Computed single and paired mutations in a nanobody against the CH domain of fimbrin

The target is the calponin-homology (CH) domain of fimbrin from Schizosaccharomyces pombe, with residues numbered sequentially along the chain shown: EEERREFIKHINSVLAGDPDVGSRVPINTETFEFFDQCKDGLILSKLINDSVPDTIDERVLNKQRNNKPLDNFKCIENNNVVINSAKAMGGISITNIGAGDILEGREHLILGLVWQIIRRGL
The binder is a nanobody, numbered the same way, and its starting sequence is: QVQLAESGGGLVQPGGSLRLSCSASGGIDRFLLMGWYRQAPGKQRELVASIYTGYRTITNYADSVKGRFTISRDNVEKRVYLEMNNLKPEDTAVYYCNAMRGTDIYWGQGTQVTVSS

In silico complex, binder last:
Amino acid sequence: EEERREFIKHINSVLAGDPDVGSRVPINTETFEFFDQCKDGLILSKLINDSVPDTIDERVLNKQRNNKPLDNFKCIENNNVVINSAKAMGGISITNIGAGDILEGREHLILGLVWQIIRRGL
Amino acid sequence: QVQLAESGGGLVQPGGSLRLSCSASGGIDRFLLMGWYRQAPGKQRELVASIYTGYRTITNYADSVKGRFTISRDNVEKRVYLEMNNLKPEDTAVYYCNAMRGTDIYWGQGTQVTVSS
């Protein structure tokens, strides 16, 4: 609960002004909206690149157009990039989380991944 | 190799209904994400509807079909369906079932839907 708020504060700080997701920050730290925001993989992709620059080639990511939500296929494509890139970073243990879990907004799995990505960047 | 098979296409009058069905060789159990795309002559293939079935079920629809089309999955019959109601001439297209596993995308051969008076 407190860790969730701290992770969201960190994400709001590092992604402020981002050309693709900056309009979606700050994410409300007092609700569970963070997990809905993670579903399309863009927040997590940007977090990965903040932690280890140039890990993800952002040109491969599906991005919103006209503020419309991405469909399930586009979300899963992005989330596959998130998962595969996290595996490649080293120092991150990808157990029991896949691209579908991110799409589903599975809270404890997403928070575990977020913690590992942030830690890797320290 | 996975083979997807569509059925249920045909000729129908405006305002009519059709039910498309999709099956996979070996069953659909290994695919959590399946969907329907369509392609009209001279146009790009576009998403019509998708269904993700994990711990939760998540559906998407193209704006042009919301309220008229319903995607569903039947794990007993091992099929994904597209119920198309109040069909319009602009719904005329070849409809393709697709499925995703990991990073691999699988497509059916397509079934023609023609809406004409």
The structures here, and every effect on binding, come from a prediction model; they are reasonable guesses, and none has been measured.

Trial 1 takes the starting design as the baseline and makes the mutation G54F. G54 sits in CDR2 of the binder and makes only slight contact with the target's E104. The change puts a large aromatic ring where there was no side chain. On the matter of G54F, binding is predicted to suffer badly. F54 gains no more than the same slight contact with E104, while the neighbouring binder residue R56 loses its backbone hydrogen bond to E104. The likely reason is bulk: the ring seems to disturb the loop without earning a contact of its own. The baseline stays the starting design.

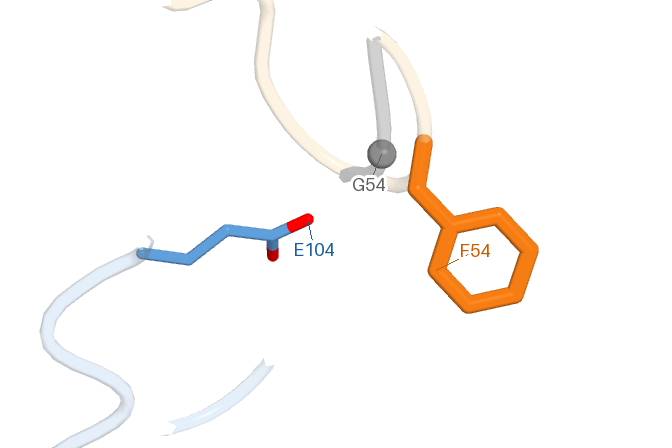
Close-up of G54F, with the old side chain in gray, the new one in orange and the target's E104 in blue. The close-ups each come from a single predicted structure, whose polar contacts are dashed; the text follows the consensus of the predictions, so the two can differ.

Trial 2 makes the mutation N98R in CDR3. In the baseline, the binder's N98 lies against the target's F73. The new side chain is longer and positively charged. For the N98R variant, we'd expect binding to be stronger than the baseline's, by a plain margin. R98 keeps the contact with F73 and adds a salt bridge with the target's E77, and this attraction of opposite charges probably accounts for the gain. N98R is carried forward into the baseline.

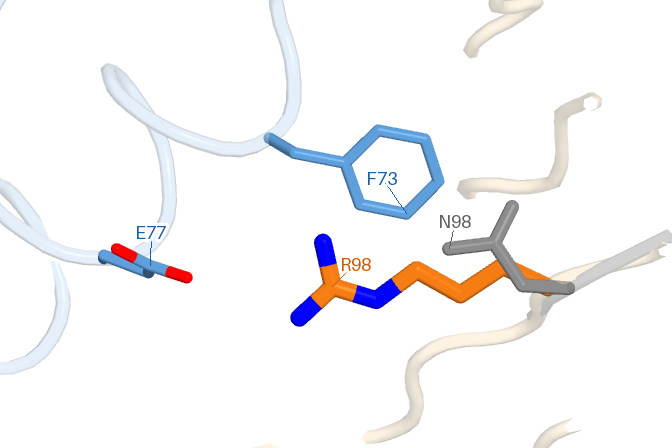
Close-up of N98R, with the target's F73 and E77.

Trial 3 returns to the same position with R98M. The binder's R98 now touches F73 and forms the salt bridge with E77; methionine is also long and flexible, but uncharged. With R98M introduced, the predicted affinity of the binder for the target falls sharply. The model gives no reliable placement for M98, so its contacts can't be read. Losing the positive charge opposite E77 is a plausible cause. The baseline keeps R98.

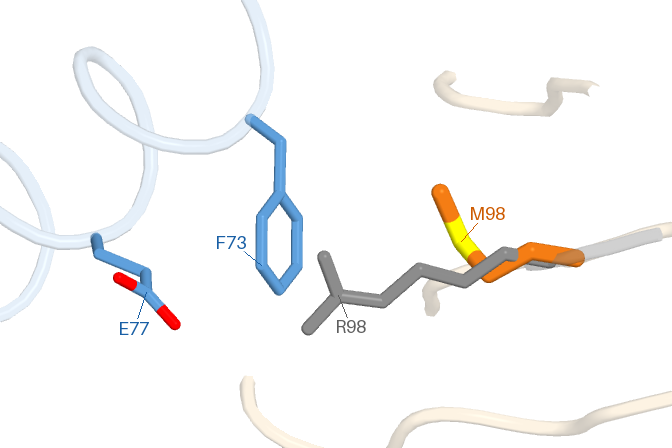
Close-up of R98M, with the target's F73 and E77.

Trial 4 makes the mutation L33Y in CDR1. The binder's L33 nestles against N72, F73 and I76 of the target. Tyrosine is larger and brings a hydroxyl group. With L33Y, the binder is expected to bind far less tightly. No trustworthy position emerges for Y33. One inference is that a bigger, partly polar side chain fits poorly in a place that leucine fills. The baseline is unchanged.

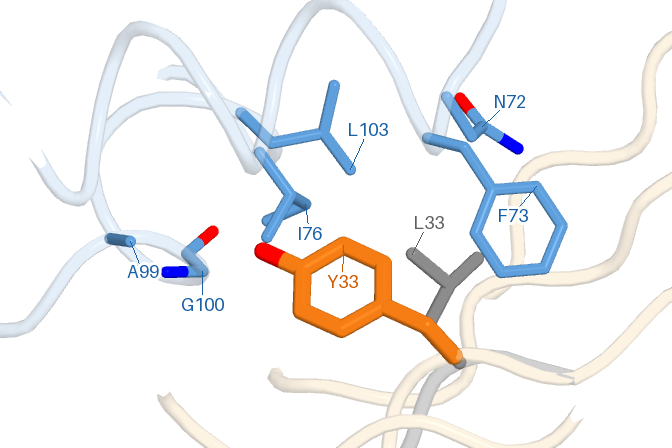
Close-up of L33Y, the variant laid onto the earlier design's pose, with the target's N72, F73, I76, A99, G100 and L103.

Trial 5 makes the mutation R56K in CDR2. The binder's R56 has a backbone hydrogen bond to the target's E104, and its side chain also bonds to the backbone of E104; its positive charge lies close to that of the target's K39. Lysine keeps the charge in a different shape. For this binder, R56K is predicted to be roughly binding-neutral. K56 retains both hydrogen bonds, and the binder's Y52 picks up one to the backbone of the target's G100. The similarity of the two side chains probably explains the small effect. The mutation is not carried forward.

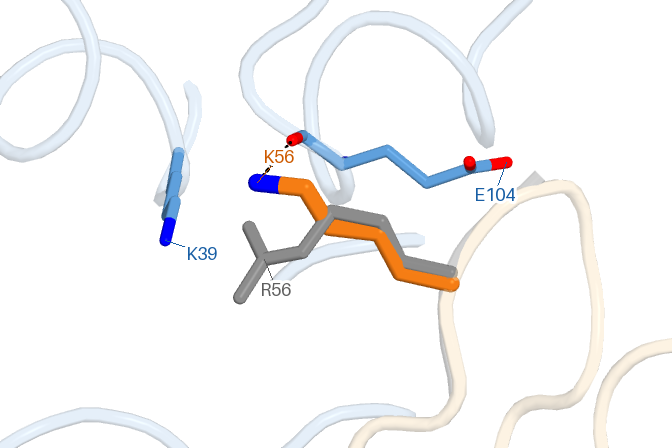
Close-up of R56K, with the target's K39 and E104.

Trial 6 makes the mutation G54N. The binder's G54 still has only its slight contact with E104, and asparagine offers a small polar side chain. Against the baseline, the G54N variant roughly ties on predicted affinity. N54 gains a hydrogen bond to E104 and rests against it, yet the contacts don't show why this brings no advantage. The baseline keeps G54.

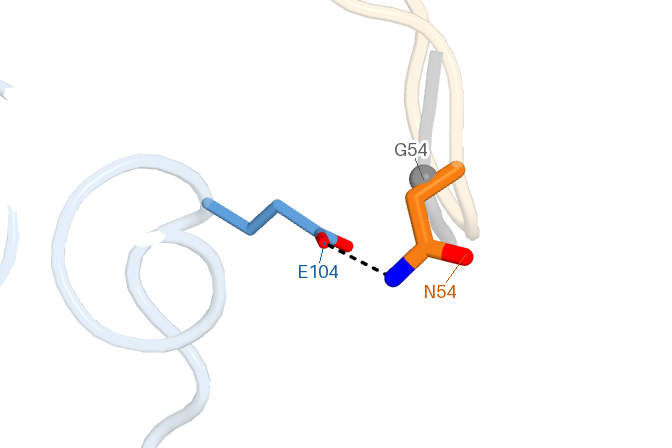
Close-up of G54N, with the target's E104.

Trial 7 makes the mutation I58K, again in CDR2. The binder's I58 has a backbone hydrogen bond to the target's N72, and its greasy side chain lies against L103 and E104. Lysine is long and positively charged. On the matter of I58K, binding is predicted to suffer heavily. K58 still touches E104 but loses N72 and L103, and its charge comes near that of the target's K39. Giving up a hydrophobic contact for a repulsive neighbour likely costs more than proximity to E104 returns. I58 stays in the baseline.

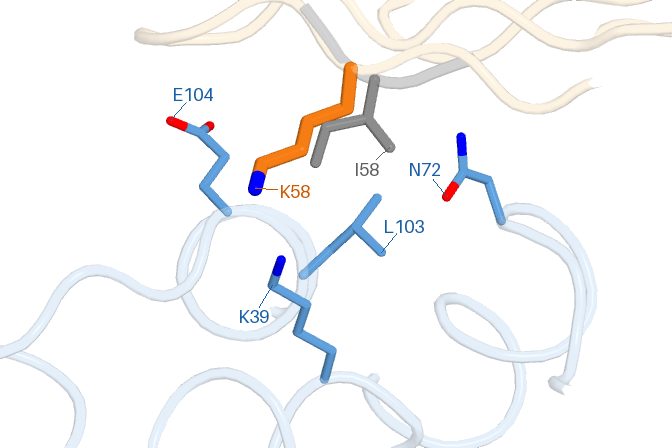
Close-up of I58K, with the target's K39, N72, L103 and E104.

Trial 8 tests the other long, positively charged residue at that position, I58R, against the same I58 contacts with N72, L103 and E104. For the I58R variant, we'd expect binding to be much weaker than the baseline's. R58 forms a hydrogen bond to the backbone of E104, but the contacts of I58 with N72 and L103 are gone. R58 also sits near K39, in place of the binder's R56, which loses its backbone hydrogen bond to E104. As with lysine, a charged side chain seems a poor substitute for a hydrophobic one here. The baseline is unchanged.

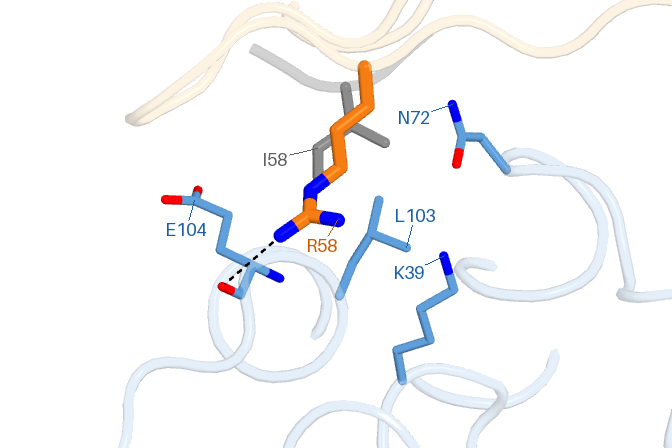
Close-up of I58R, with the target's K39, N72, L103 and E104.

Trial 9 makes the mutation G35E in CDR1. The binder's G35 has only a slight contact with the target's F73, and glutamate adds both size and negative charge. With G35E introduced, the predicted affinity of the binder for the target drops steeply. The model doesn't place E35 dependably. A bulky charge beside an aromatic residue, where there was no side chain before, is probably hard to accommodate. The baseline keeps G35.

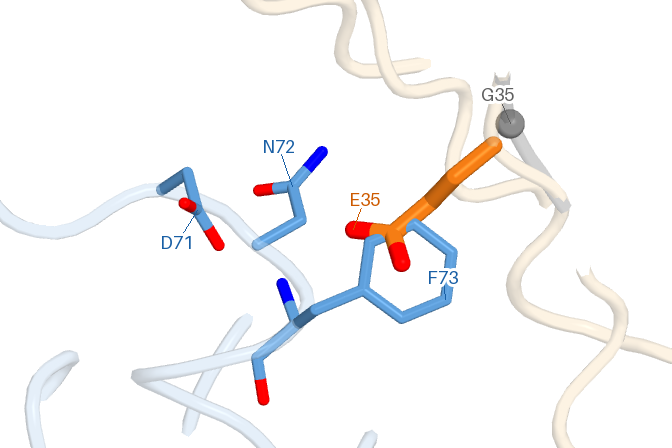
Close-up of G35E, the variant laid onto the earlier design's pose, with the target's D71, N72 and F73.

Trial 10 makes the mutation G102P in CDR3. The binder's G102 has a backbone hydrogen bond to the target's N80. Proline replaces the most flexible residue with the most rigid. With G102P, the binder is expected to bind far less tightly. The bond to N80 is still modelled, but the adjacent binder residue T103 loses its contact with N80. The stiffer residue may shift the loop, though so small a change in contacts doesn't fully explain so large a fall. G102 remains in the baseline.

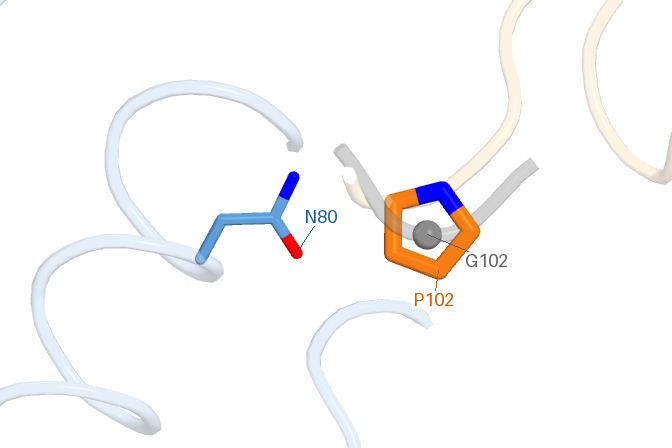
Close-up of G102P, with the target's N80.

Trial 11 combines two mutations, L33M in CDR1 and Y52D in CDR2. The binder's L33 touches N72, F73 and I76; its Y52 lies against G100, L103 and E104 and has a hydrogen bond to E104. For this binder, the pair L33M and Y52D is predicted to hinder binding severely. Neither new side chain has a dependable placement. Aspartate would bring negative charge near the target's E104 and give up an aromatic ring, a likely problem, but the trial can't separate the two mutations. Neither is carried forward.

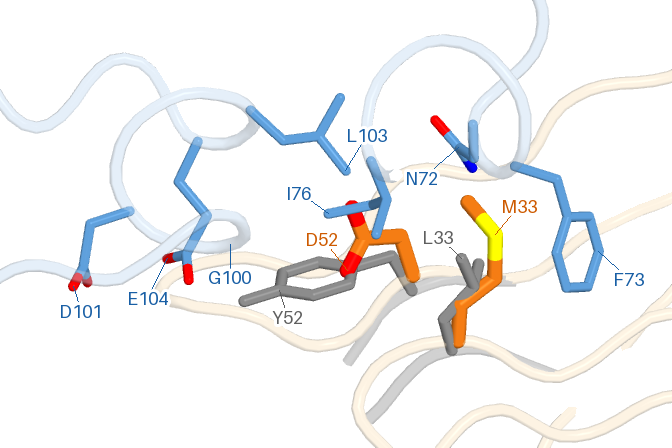
Close-up of Y52D and L33M, the variant laid onto the earlier design's pose, with the target's N72, F73, I76, G100, D101, L103 and E104.

Trial 12 makes the mutation S50L in CDR2. The binder's S50 has a hydrogen bond to the target's N72 and also touches F73. Leucine is larger and can't form that side-chain bond. Against the baseline, the S50L variant loses on predicted affinity by a wide margin. L50 has no well-defined pose. The loss of a small polar partner for N72 is a reasonable explanation. The baseline keeps S50.

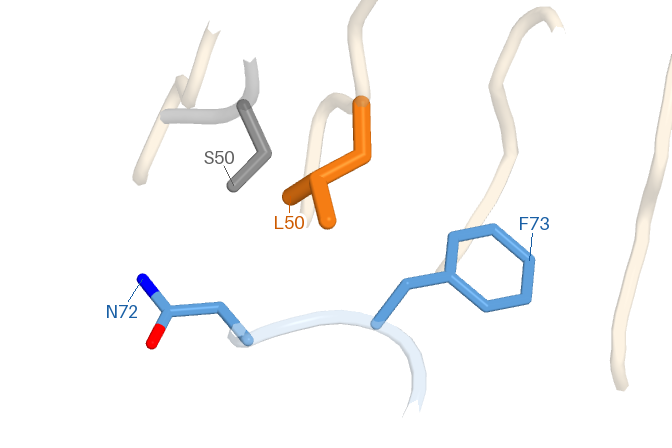
Close-up of S50L, with the target's N72 and F73.

Trial 13 makes the mutation R98Y. The binder's R98 holds its contact with F73 and its salt bridge with E77, and tyrosine would swap the charge for an aromatic ring. On the matter of R98Y, binding is predicted to suffer greatly. Y98 can't be placed with any certainty. The absence of a positive charge to meet E77 is again the likeliest cause, as it was for methionine. R98 stays.

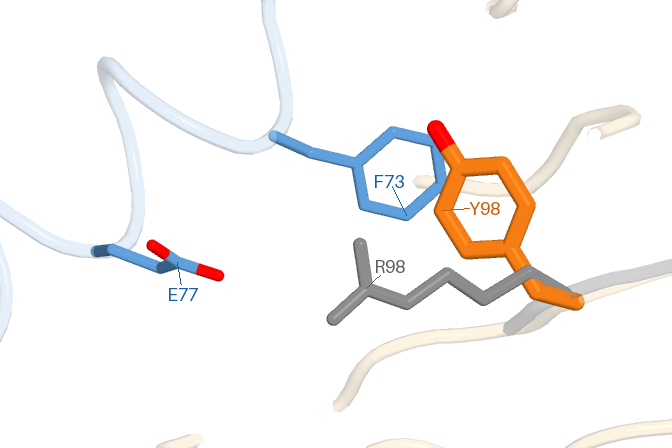
Close-up of R98Y, the variant laid onto the earlier design's pose, with the target's F73 and E77.

Trial 14 makes the mutation G54W, which sets the largest side chain at the position where G54 makes its slight contact with E104. For the G54W variant, we'd expect binding to be plainly weaker than the baseline's. W54 does rest against E104, but the binder's Y52 loses its hydrogen bond to that same residue. The bulk of the ring probably crowds its neighbours, consistent with the result for phenylalanine. The baseline is unchanged.

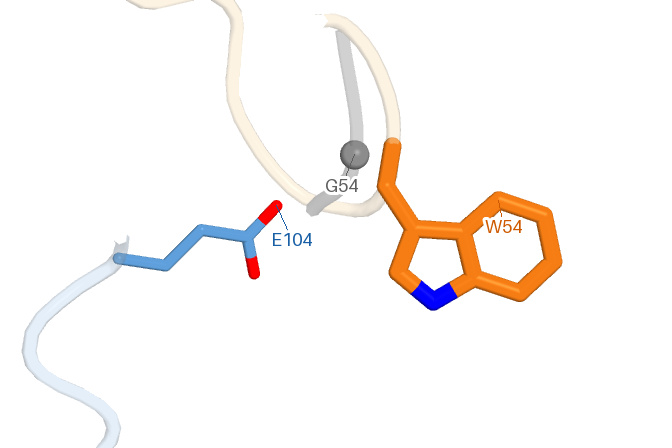
Close-up of G54W, with the target's E104.

Trial 15 makes the mutation Y52W. The binder's Y52 touches G100, L103 and E104 and has its hydrogen bond to E104; tryptophan is a larger aromatic residue that can also form hydrogen bonds. With Y52W introduced, the predicted affinity of the binder for the target rises plainly. W52 keeps all of those contacts and reaches the target's I76 as well. The greater aromatic surface is the likely source of the gain. Y52W joins N98R in the baseline.

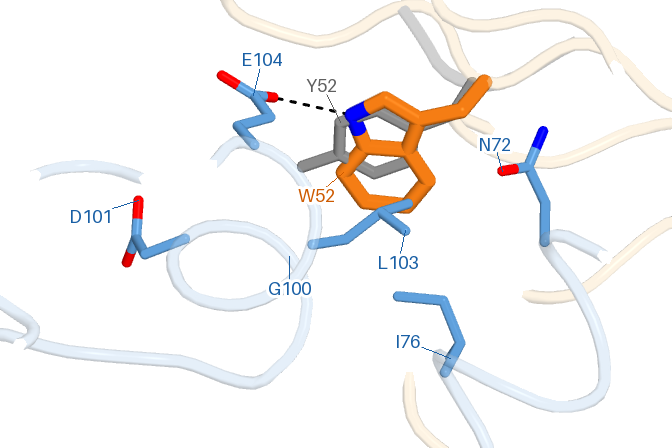
Close-up of Y52W, with the target's N72, I76, G100, D101, L103 and E104.

Trial 16 repeats G35E, now in the baseline that contains W52. G35 still has only a slight contact with F73. With G35E, the binder is expected to bind far less tightly. E35 once more lacks a reliable pose, and the inference is the same: added size and charge are poorly tolerated near F73. G35 remains.

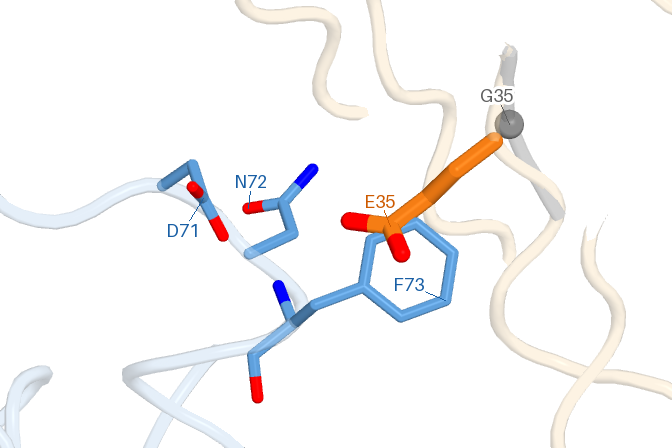
Close-up of G35E, the variant laid onto the earlier design's pose, with the target's D71, N72 and F73.

Trial 17 combines L33F and W52V. The binder's L33 touches N72, F73 and I76, while W52 covers I76, G100, L103 and E104 and has a hydrogen bond to E104. For this binder, the pair L33F and W52V is predicted to hinder binding severely. The model settles on no clear position for F33 or V52. Valine is much smaller than tryptophan and can't form its side-chain hydrogen bond, which may contribute, but the share of each mutation is unknown. Neither is carried forward.

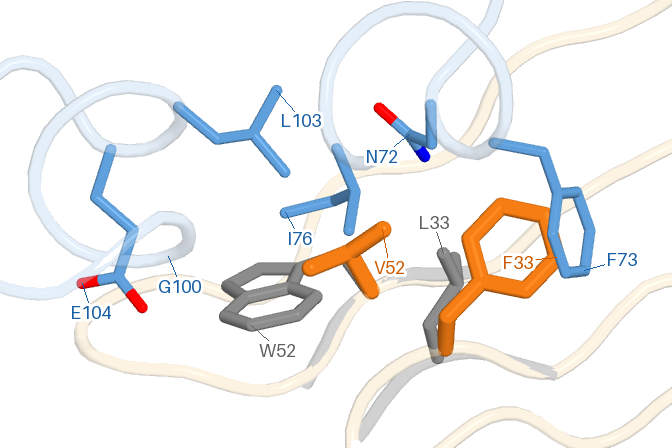
Close-up of W52V and L33F, the variant laid onto the earlier design's pose, with the target's N72, F73, I76, G100, L103 and E104.

Trial 18 combines Y55R in CDR2 with I105T in CDR3. The binder's Y55 has a backbone hydrogen bond to the target's E104, and I105 has no steady contact with the target. Against the baseline, the variant with Y55R and I105T wins on predicted affinity by a plain margin. R55 keeps the backbone bond, adds a salt bridge with E104 and lies against the target's R106, despite the like charge there. T105 still has no steady contact. The new salt bridge is a plausible reason, but the mutations were not tested apart, so neither can be given the credit. Both enter the baseline.

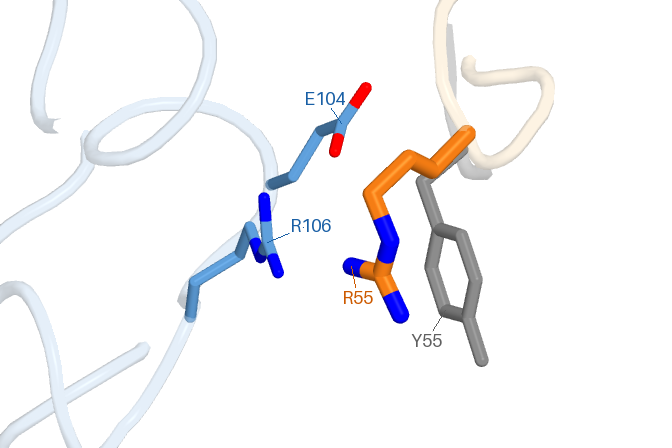
Close-up of Y55R, with the target's E104 and R106.

The design from trial 18 is the overall best. It carries N98R, Y52W, Y55R and I105T, and its predicted binding is far stronger than that of the starting design. Its sequence is: QVQLAESGGGLVQPGGSLRLSCSASGGIDRFLLMGWYRQAPGKQRELVASIWTGRRTITNYADSVKGRFTISRDNVEKRVYLEMNNLKPEDTAVYYCRAMRGTDTYWGQGTQVTVSS

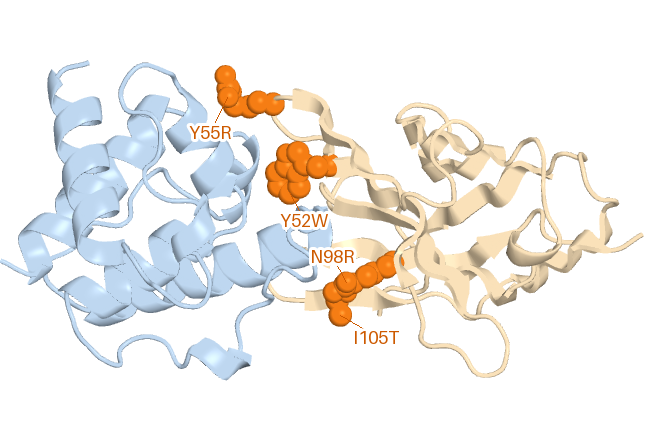
The whole final complex, with the target in pale blue, the binder in pale orange and the side chains that differ from the start as orange spheres.

Taken together, the predictions favor a binder that covers the target's hydrophobic patch and answers the acidic residues around it. At position 33, leucine sits against N72, F73 and I76; tyrosine is predicted to be much worse, and methionine and phenylalanine also appeared in failing variants, though only alongside changes at position 52. Position 52 favors a large aromatic residue that can hydrogen-bond to E104, with tryptophan ahead of tyrosine. Position 58 favors a hydrophobic side chain against L103, and both positively charged replacements near K39 fared badly. Position 50 favors a small polar residue facing N72.

Charge appears to help where it meets an opposite charge. Arginine at position 98 pairs with E77, and asparagine, methionine and tyrosine are all predicted to be weaker there. Arginine at position 55 pairs with E104, though its benefit is not separated from that of I105T. At position 56, arginine and lysine look interchangeable. Little bulk is wanted at the glycines: position 54 accepts asparagine but not phenylalanine or tryptophan, position 35 does not accept glutamate, and position 102 does not accept proline. The framework residues Y37, L47, N60 and D63 also touch the target in the final model, with D63 forming a salt bridge with K68, but no trial tested them.